# Changing a minibinder against an Amycolatopsis hemerythrin domain

The target was a hemerythrin domain-containing protein from Amycolatopsis.

Target sequence: MLFHSLDSTLLNTIHAGTGRPPNVRGVGDELKEVHAWLRGVLEEVRTHDREPGSALKDLRAHCTGFCKALGFHHRGEDEGIFPVVAQRFPALAPALDRLSQDHVVIARVLAEIEAIDDPARSRAEFDRLAALLDEHFEREERTIVPVLNALGPVPGIY

Starting binder sequence: SKERKKKFLKLYKEPKEFFRENGGDFDFEKAERMLTKELIIFYAVVPDDDDDDDDDEELFKAIKQ

Computed backbone of the complex, before any changes:
């Protein structure tokens, strides 16, 4: 007697029973994509001055765009997403508070970067920002991504 | 909940307009897609106890623009 593989119809039935179809993105996955994009933009800015003939043609636009995008991301969390998550899941409120405190520290580093004219000083501050964001995004994702994914699939409107 | 959605959509408009006006060679189209993901996350966490289609229409317009 041979063991049989699960046929694709049975596998689809099992997925439907778990509440997460194989081709549907979770809400927490959207958050991870935003964080990944922000990391990528910061990395491009950080490595601009280490490449002879760098491909970045408008470093100021990239720095300004990054700072605005990060600021909106954290403002949307502080004013929208985190208060609602804390209301729905009160046990998370202290962790969300600590994440919001990170946003204050990060905003101060961004303001210092925007004020700096010296490229050597800017490099050190960008490196510090990257370390802060890496730790912050990792903690945030551990805190809320499972909760966000439990809320259900991403709406069909893109 | 209706007031929360309205306030959040207002937050979205400022950075969207900024990216369209100040992009340079920065990829503003991708930045707008990331802002749209923020809206999707917010609408998912807000309890869905209203029958008001206006909120869904505003989200749909923000996503398409």
């Amino acid at each position: 007697m041979l063991f049989h593989s699960l046929d694709s119809t049975l596998l689809n039935t099992i997925h439907a029973g778990t509440g997460r179809p194989p081709n549907v993105r979770g809400v927490g996955d959207e958050l991870k994509e935003v964080h990944a994009w922000l990391r990528g933009v910061l990395e491009e800015v950080r490595t601009h001055d280490r490449e002879p003939g760098s491909a970045l043609k408008d470093l100021r636009a990239h720095c300004t765009g990054f700072c605005k995008a990060l600021g909106f991301h954290h403002r949307g969390e502080d004013e929208g997403i985190f208060p609602v998550v804390a209301q729905r899941f009160p046990a998370l409120a202290p962790a969300l508070d600590r994440l919001s405190q990170d946003h204050v520290v990060i905003a101060r580093v961004l303001a210092e970067i925007e004020a700096i004219d010296d490229p050597a000083r800017s490099r050190a501050e960008f490196d510090r920002l990257a370390a802060l964001l890496d730790e912050h995004f990792e903690r945030e994702e551990r805190t809320i991504v499972p909760v966000l994914n439990a809320l259900g699939p991403v709406p069909g409107i893109y | 909940s209706k007031e929360r959605k309205k306030k959040f959509l207002k937050l979205y408009k400022e950075p969207k307009e900024f990216f369209r006006e100040n992009g340079g060679d920065f990829d503003f189209e991708k930045a707008e897609r990331m802002l749209t993901k923020e809206l999707i996350i917010f609408y998912a966490v807000v309890p869905d106890d209203d029958d008001d289609d206006d909120d869904d229409e505003e989200l749909f317009k923000a996503i398409k623009q």

All structures and binding effects described here, however plausible, were computed rather than measured.

## 1. Met34Val

Binder Met34, in the second helix, lay against target Val34 and Trp37. The Met34Val mutant looked, by prediction, like neither a better nor a worse binder than the running best, so the starting design stayed. Valine kept both partners, suggesting that a shorter hydrophobic side chain sufficed.

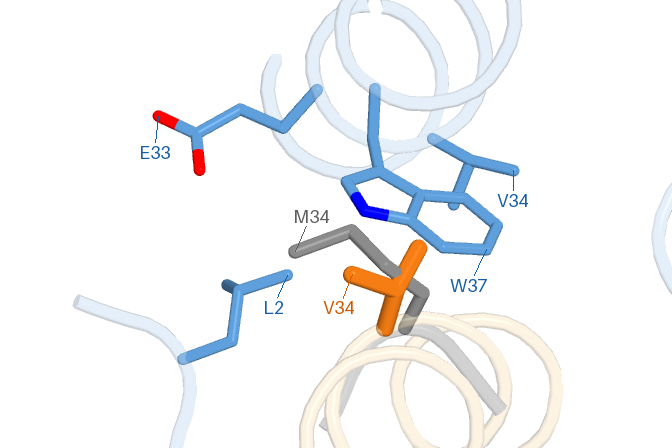
Met34Val beside target Val34 and Trp37, with the old side chain gray, the new one orange and target residues blue. The close-ups each come from a single predicted structure, whose polar contacts are dashed; the text follows the consensus of the predictions, so the two can differ.

## 2. Glu14Lys

Binder Glu14, in the first helix, formed salt bridges with target Lys68 and Arg75. Relative to the running best, Glu14Lys was predicted to bind about the same, and it was not kept. Lysine found no lasting partner. The bridges apparently contributed little, as is common where water competes for charged groups.

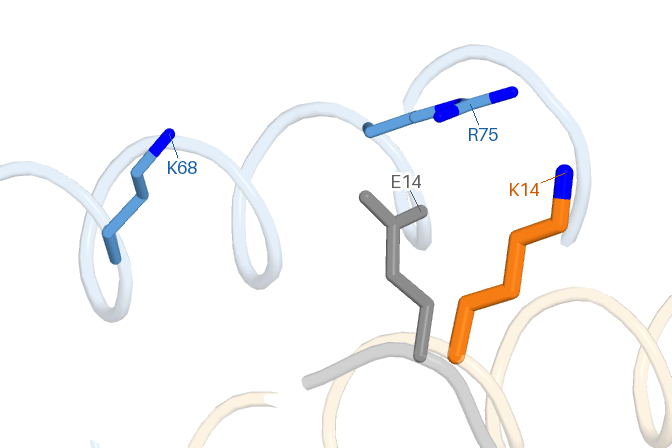
Glu14Lys with target Lys68 and Arg75.

## 3. Pro15Gly

Binder Pro15 rested on target Phe72. The Pro15Gly mutant was a stronger predicted hit and became the running best. Glycine only grazed Phe72, but binder Glu14 now reached that ring, while binder Arg4 lost its contacts. Proline lacks a backbone NH, so removing it may have let the first helix settle more favorably.

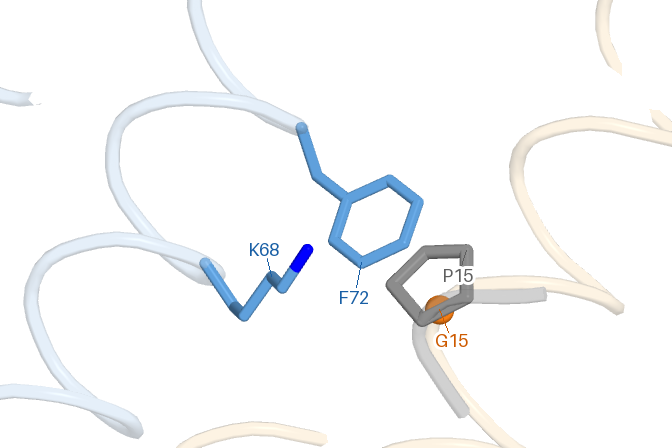
Pro15Gly with target Lys68 and Phe72.

## 4. Lys30Gly

Binder Lys30, in the second helix, leaned on target Trp37. Lys30Gly greatly enhanced predicted affinity and was carried forward. Glycine hardly met Trp37, but binder Asp27 gained a hydrogen bond to it, and binder Met34 reached target Leu38. The long lysine had perhaps obstructed a closer fit around the tryptophan.

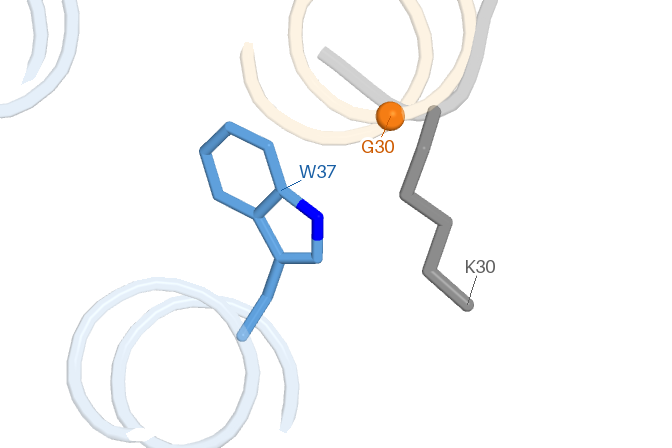
Lys30Gly with target Trp37.

## 5. Leu11Phe, Gly30Ala and Val45Ile

Binder Leu11 touched target Phe72 and Arg75, and binder Gly30 skimmed target Trp37. Binder Val45 met target Val84, Val85 and Leu151, with a backbone hydrogen bond to Arg88. Predicted binding by this mutant resembled that of the running best, which was retained.

The phenylalanine added target Gly76, and the alanine rested on Trp37. The isoleucine exchanged target Val85 for Ile81 and Leu148. Slightly larger side chains seemed tolerable, although gains and losses could have cancelled.

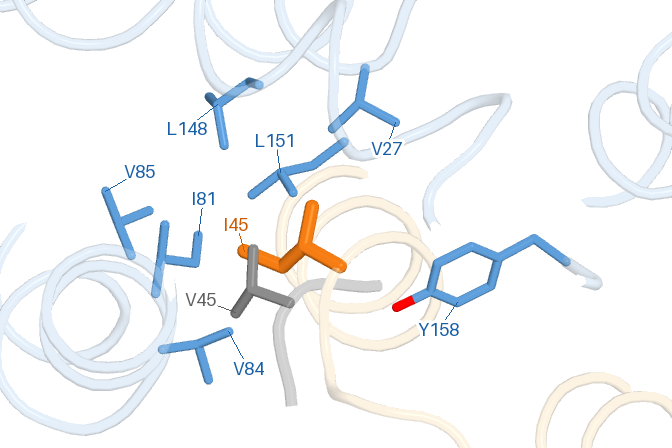
Val45Ile with target Ile81, Val84, Val85, Leu148 and Leu151.

## 6. Ala44Arg

Binder Ala44, late in the second helix, touched target Val27. The Ala44Arg mutant was expected to bind about as strongly as the running best and was set aside. Arginine kept Val27 and reached target Leu151 without forming a salt bridge. There seemed to be room for a flexible side chain, but little reward.

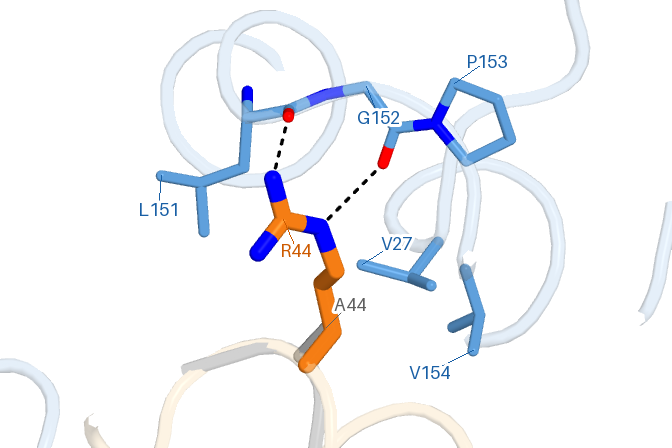
Ala44Arg with target Val27 and Leu151.

## 7. Ala31Asp

Binder Ala31 sat against target Trp37. In the prediction, the Ala31Asp mutant looked like a far worse binder than the running best, and it was dropped. Aspartate still touched Trp37, while some first-helix contacts were lost. The likely cost was stripping water from a carboxylate beside an aromatic ring, with no positive partner to compensate.

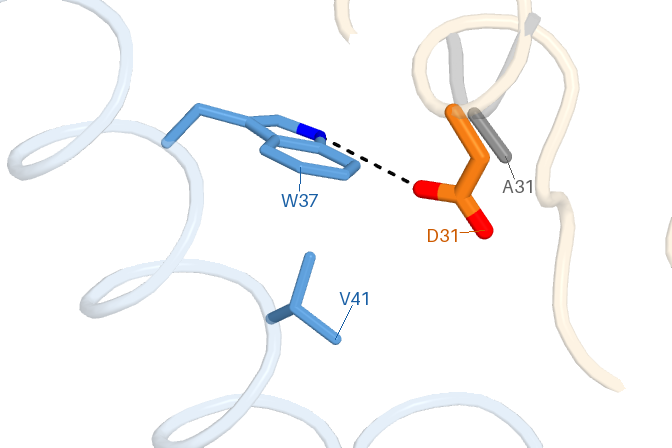
Ala31Asp with target Trp37 and Val41, the old binder laid onto the new pose.

## 8. Phe8Tyr, Phe26Ile and Ile41Val

Binder Phe8 covered target Gly76, Gly80 and Ile81. Phe26, in a binder loop, nestled among target Trp37, Val41, His62, Gly65 and Phe66. Binder Ile41 met target Val27, Glu30, Leu31, Ile81 and Leu148. Relative to the running best, this mutant was predicted to bind worse, and it was not kept.

On the target, the tyrosine lost Ile81, the isoleucine lost His62 and Phe66, and the valine lost Glu30 and Leu31. Poorer filling of these sites was a plausible cause, but no single change could be blamed.

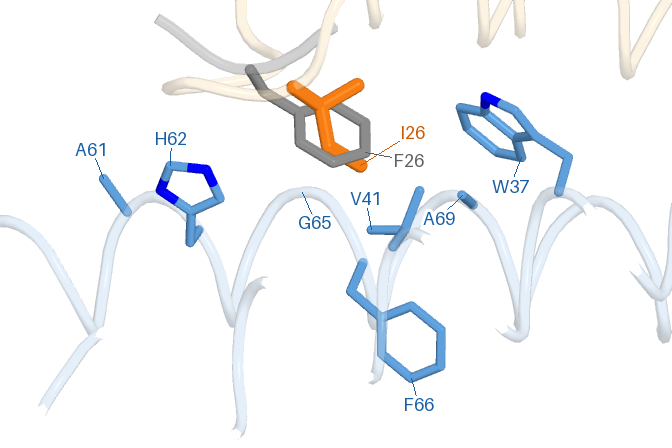
Phe26Ile with target Trp37, Val41, His62, Gly65 and Phe66.

## 9. Leu35Ile, Phe42Leu and Ala44Leu

In the binder's second helix, Leu35 touched target Phe72, Phe42 covered target Gly80 and Ile81, and Ala44 met target Val27. This mutant was a much weaker predicted hit than the running best and was discarded. Its placement on the target was too uncertain for contacts to explain the loss. Keeping side chains hydrophobic was apparently not enough.

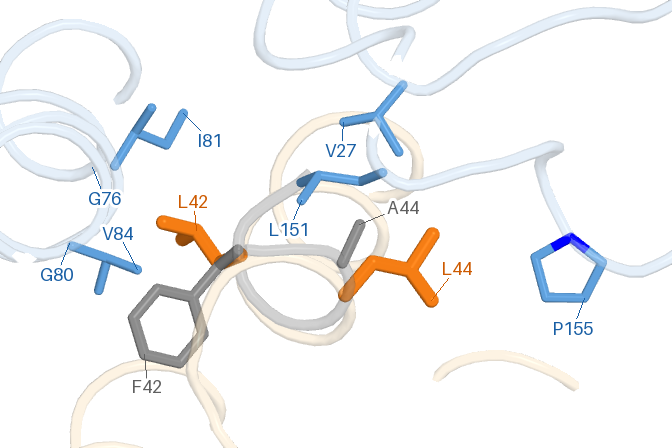
Ala44Leu and Phe42Leu with target Val27, Gly80 and Ile81.

## 10. Arg4Glu

Binder Arg4, early in the first helix, lay on target Val84. Arg4Glu reduced predicted affinity and was not adopted. Glutamate only brushed target Val84 and Gln87. A negative charge may have been unwelcome in a region that included target Glu79, though no direct repulsion appeared.

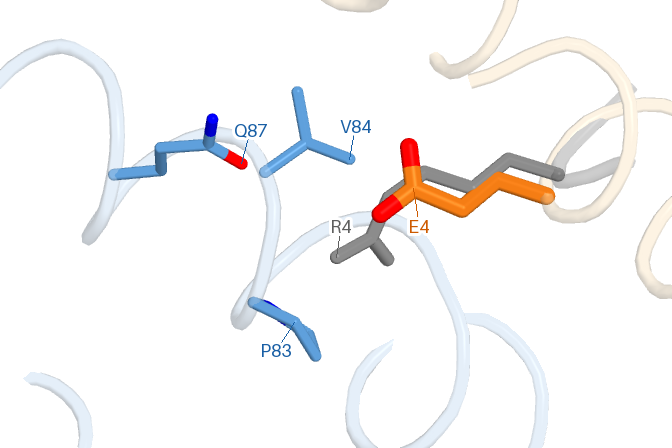
Arg4Glu with target Pro83, Val84 and Gln87.

## 11. Glu14Asp

Binder Glu14 now touched target Phe72 and formed a salt bridge with Arg75. Computed binding by the Glu14Asp mutant resembled that of the running best, so glutamate stayed. The shorter aspartate lost the bridge and scarcely reached Phe72. As with lysine earlier, the bridge seemed dispensable.

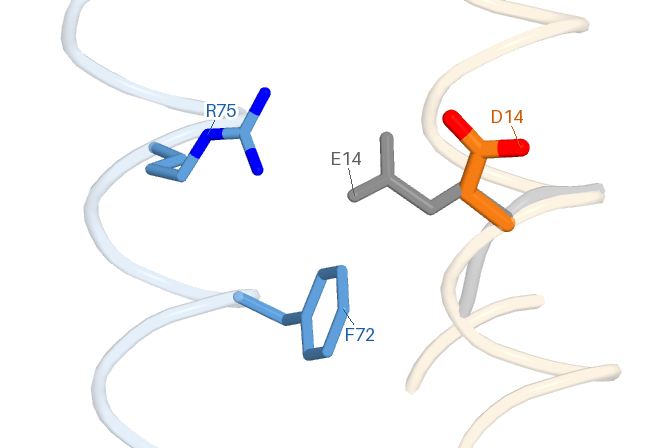
Glu14Asp with target Phe72 and Arg75.

## 12. Phe60Leu

Binder Phe60, in the third helix, had no persistent contact with the target. The Phe60Leu mutant was expected to bind about as strongly as the running best and was not kept. Leucine had no lasting partner either, which probably explained the indifference.

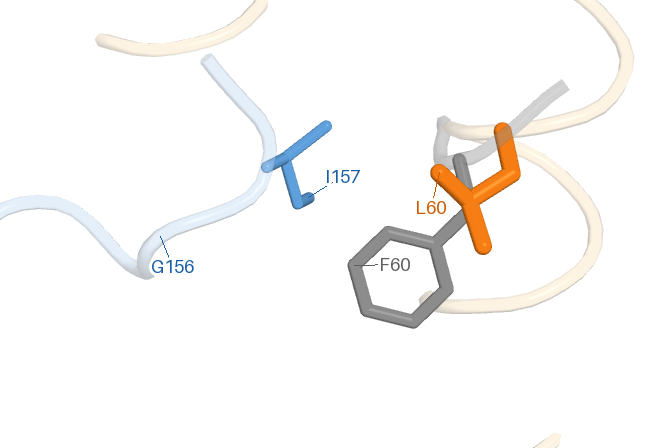
Phe60Leu with target Gly156 and Ile157.

## 13. Phe18Tyr, Asp25Ala and Asp48Lys

Binder Phe18 lay against target Lys68 and Phe72. In the binder's loops, Asp25 sat near the like charge of target Asp58, and Asp48 had no regular partner. This mutant looked like a better binder in the prediction and became the running best.

The tyrosine kept the same partners, the alanine made a backbone hydrogen bond with target His62, and the lysine remained free. Binder Pro47 also reached target Arg88. Relief of repulsion at Asp58 was a reasonable explanation, but none of the changes was tested alone.

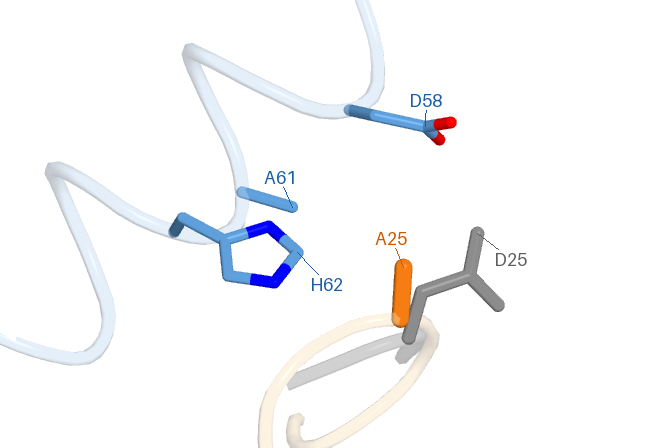
Asp25Ala with target Asp58, Ala61 and His62.

## 14. Arg4Thr

Binder Arg4 still rested on target Val84. Relative to the running best, Arg4Thr was predicted to bind better, and it was carried forward. Threonine made only glancing contact with target Glu79, Gly80 and Val84. Farther away, binder Ile40 gained target Glu30 and Ile157, and binder Tyr43 gained target Val154.

Since glutamate had fared worse, removing arginine was not sufficient. A small, uncharged residue may have allowed better seating overall, although local contacts did not explain the gain.

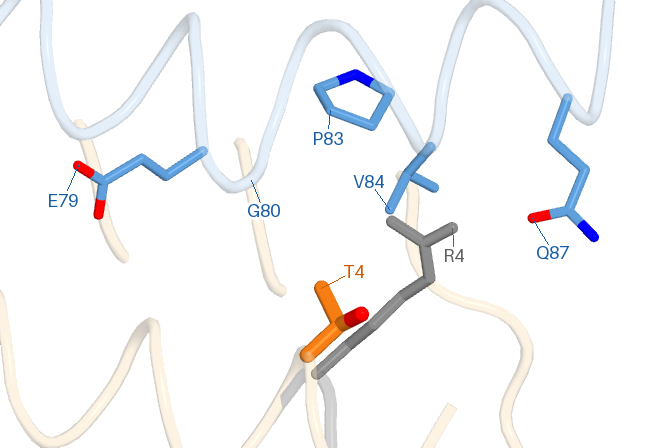
Arg4Thr with target Glu79, Gly80 and Val84.

## 15. Phe42Leu

Binder Phe42 covered target Gly80 and Ile81. The Phe42Leu mutant was a far weaker predicted hit than the running best and was dropped. Leucine kept both partners, but binder Phe8 lost target Ile81 and binder Tyr43 lost target Val154.

Glycine leaves an open patch on a helix, which a flat ring probably covered better than leucine could. This change might also have accounted for the loss in mutant 9.

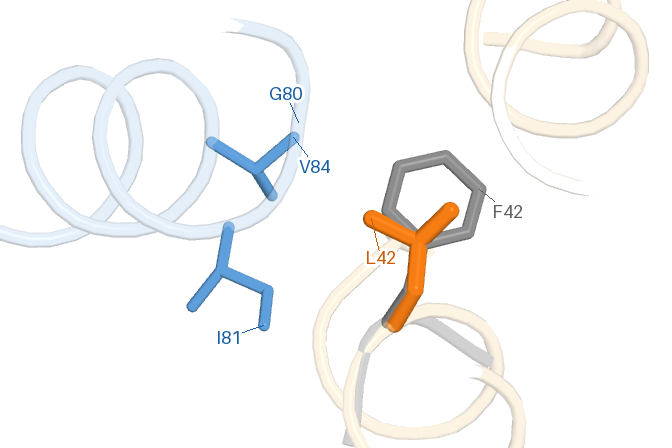
Phe42Leu with target Gly80, Ile81 and Val84.

## 16. Ile40Asp

Binder Ile40 lay against target Glu30 and Ile157. Ile40Asp sharply reduced predicted affinity and was discarded. Aspartate lost both partners and merely skimmed target Val154, which binder Tyr43 no longer held. The change probably cost hydrophobic contact with the target's C-terminal loop, while bringing negative charge toward an already acidic surface.

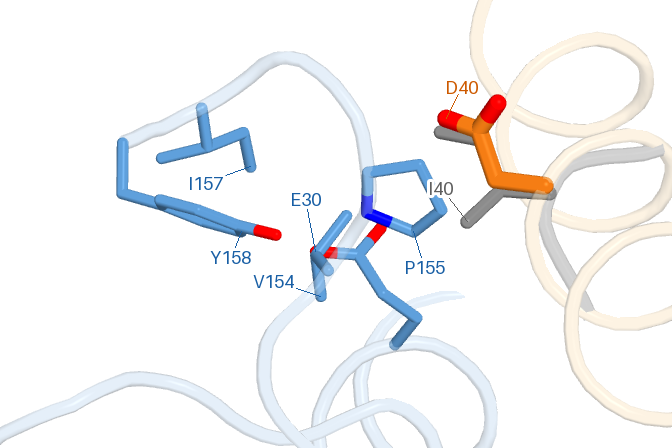
Ile40Asp with target Glu30, Val154 and Ile157.

## 17. Lys37Asn

Binder Lys37 formed salt bridges with target Glu30 and Glu33, touched target Val34, and lay near the like charge of target Arg25. Predicted binding by the Lys37Asn mutant resembled that of the running best, so lysine stayed. Asparagine hydrogen-bonded to the same glutamates. Those bonds, together with reduced repulsion, may have offset the lost bridges.

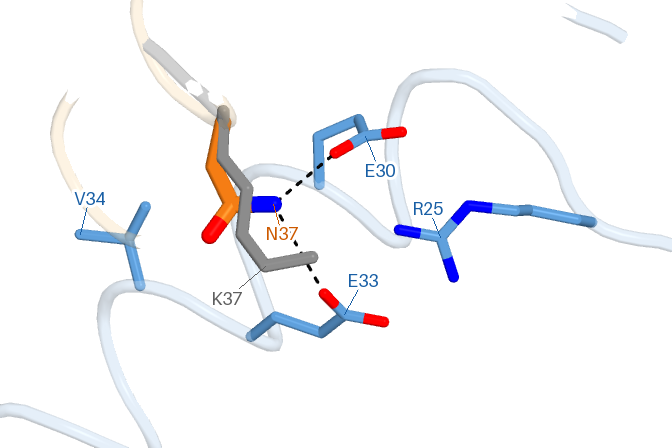
Lys37Asn with target Arg25, Glu30, Glu33 and Val34.

## 18. Leu11Arg, Phe26Gly and Ile41Met

Binder Leu11 touched target Phe72 and Arg75. Binder Phe26 filled the site between target Trp37 and Phe66, and binder Ile41 the site lined by target Val27, Leu31, Ile81 and Leu148. This mutant was expected to bind far less strongly than the running best and was not kept.

The binder shifted on the target. The arginine bridged to target Glu79 but sat near positive Arg75, the glycine only grazed His62, and the methionine lost Ile81 and Leu148. Lost hydrophobic packing probably outweighed the new bridge, though the individual effects were inseparable.

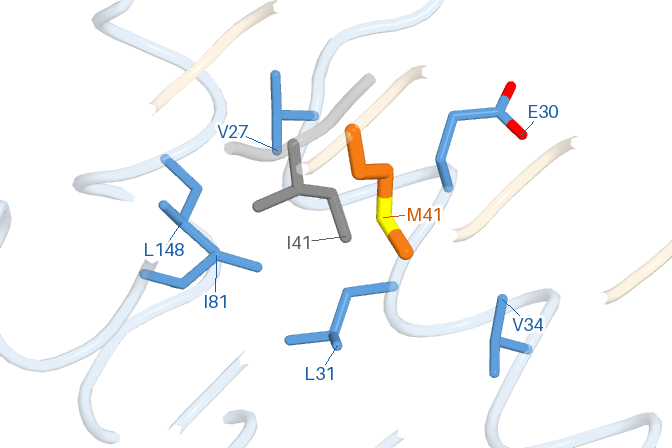
Ile41Met with target Val27, Leu31, Ile81 and Leu148.

## 19. Glu38Thr, Phe42Ile and Ala44Trp

Binder Glu38 hydrogen-bonded to target His73, near the like charge of Glu77. Binder Phe42 covered target Gly80 and Ile81, and binder Ala44 touched target Val27. By prediction, this mutant looked like a far worse binder than the running best, and it was dropped.

The binder again moved. On the target, the threonine met Phe72 instead of His73, the isoleucine slid to Gly76, and the tryptophan added Val154 and Pro155. Losing the ring at binder position 42 was a likely contributor, given mutant 15, but the other changes could also have mattered.

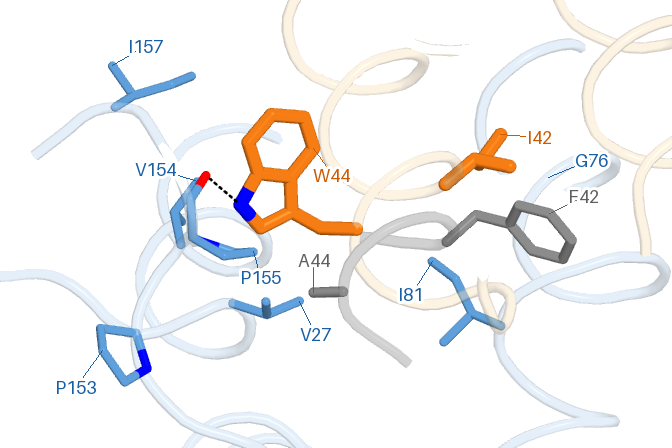
Ala44Trp and Phe42Ile with target Val27, Gly76, Ile81, Val154 and Pro155.

## What the predictions favored for this target

The best design was mutant 14, carrying Arg4Thr, Pro15Gly, Phe18Tyr, Asp25Ala, Lys30Gly and Asp48Lys. It was predicted to bind far better than the start, with a confidently modelled interface.

Final binder sequence: SKETKKKFLKLYKEGKEYFRENGGAFDFEGAERMLTKELIIFYAVVPKDDDDDDDDEELFKAIKQ

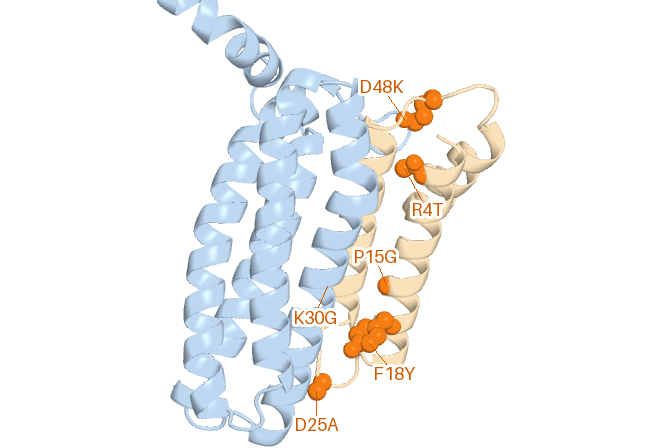
The final complex, with the target pale blue, the binder pale orange and side chains that differ from the start as orange spheres.

The predictions favored a largely hydrophobic interface with well-matched shapes. The clearest preferences were binder Phe42 over target Gly80 and Ile81, and binder Ile40 against target Ile157. Binder Phe8, Phe26 and Ile41 also filled broad sites, although they were changed only in combinations.

Around target Trp37, the models preferred small, uncharged residues at binder positions 30 and 31. They also favored glycine over proline at binder position 15, beside target Phe72, and threonine at position 4. Alanine at binder position 25, near target Asp58, had support only as part of a group.

The salt bridges of binder Glu14 and Lys37 appeared replaceable, and binder positions 34 and 44 tolerated valine and arginine, respectively. The changes to avoid, by these predictions, were acidic residues at binder positions 4, 31 and 40, an aliphatic replacement for Phe42, and combinations that reduced the packing of Phe26 and Ile41.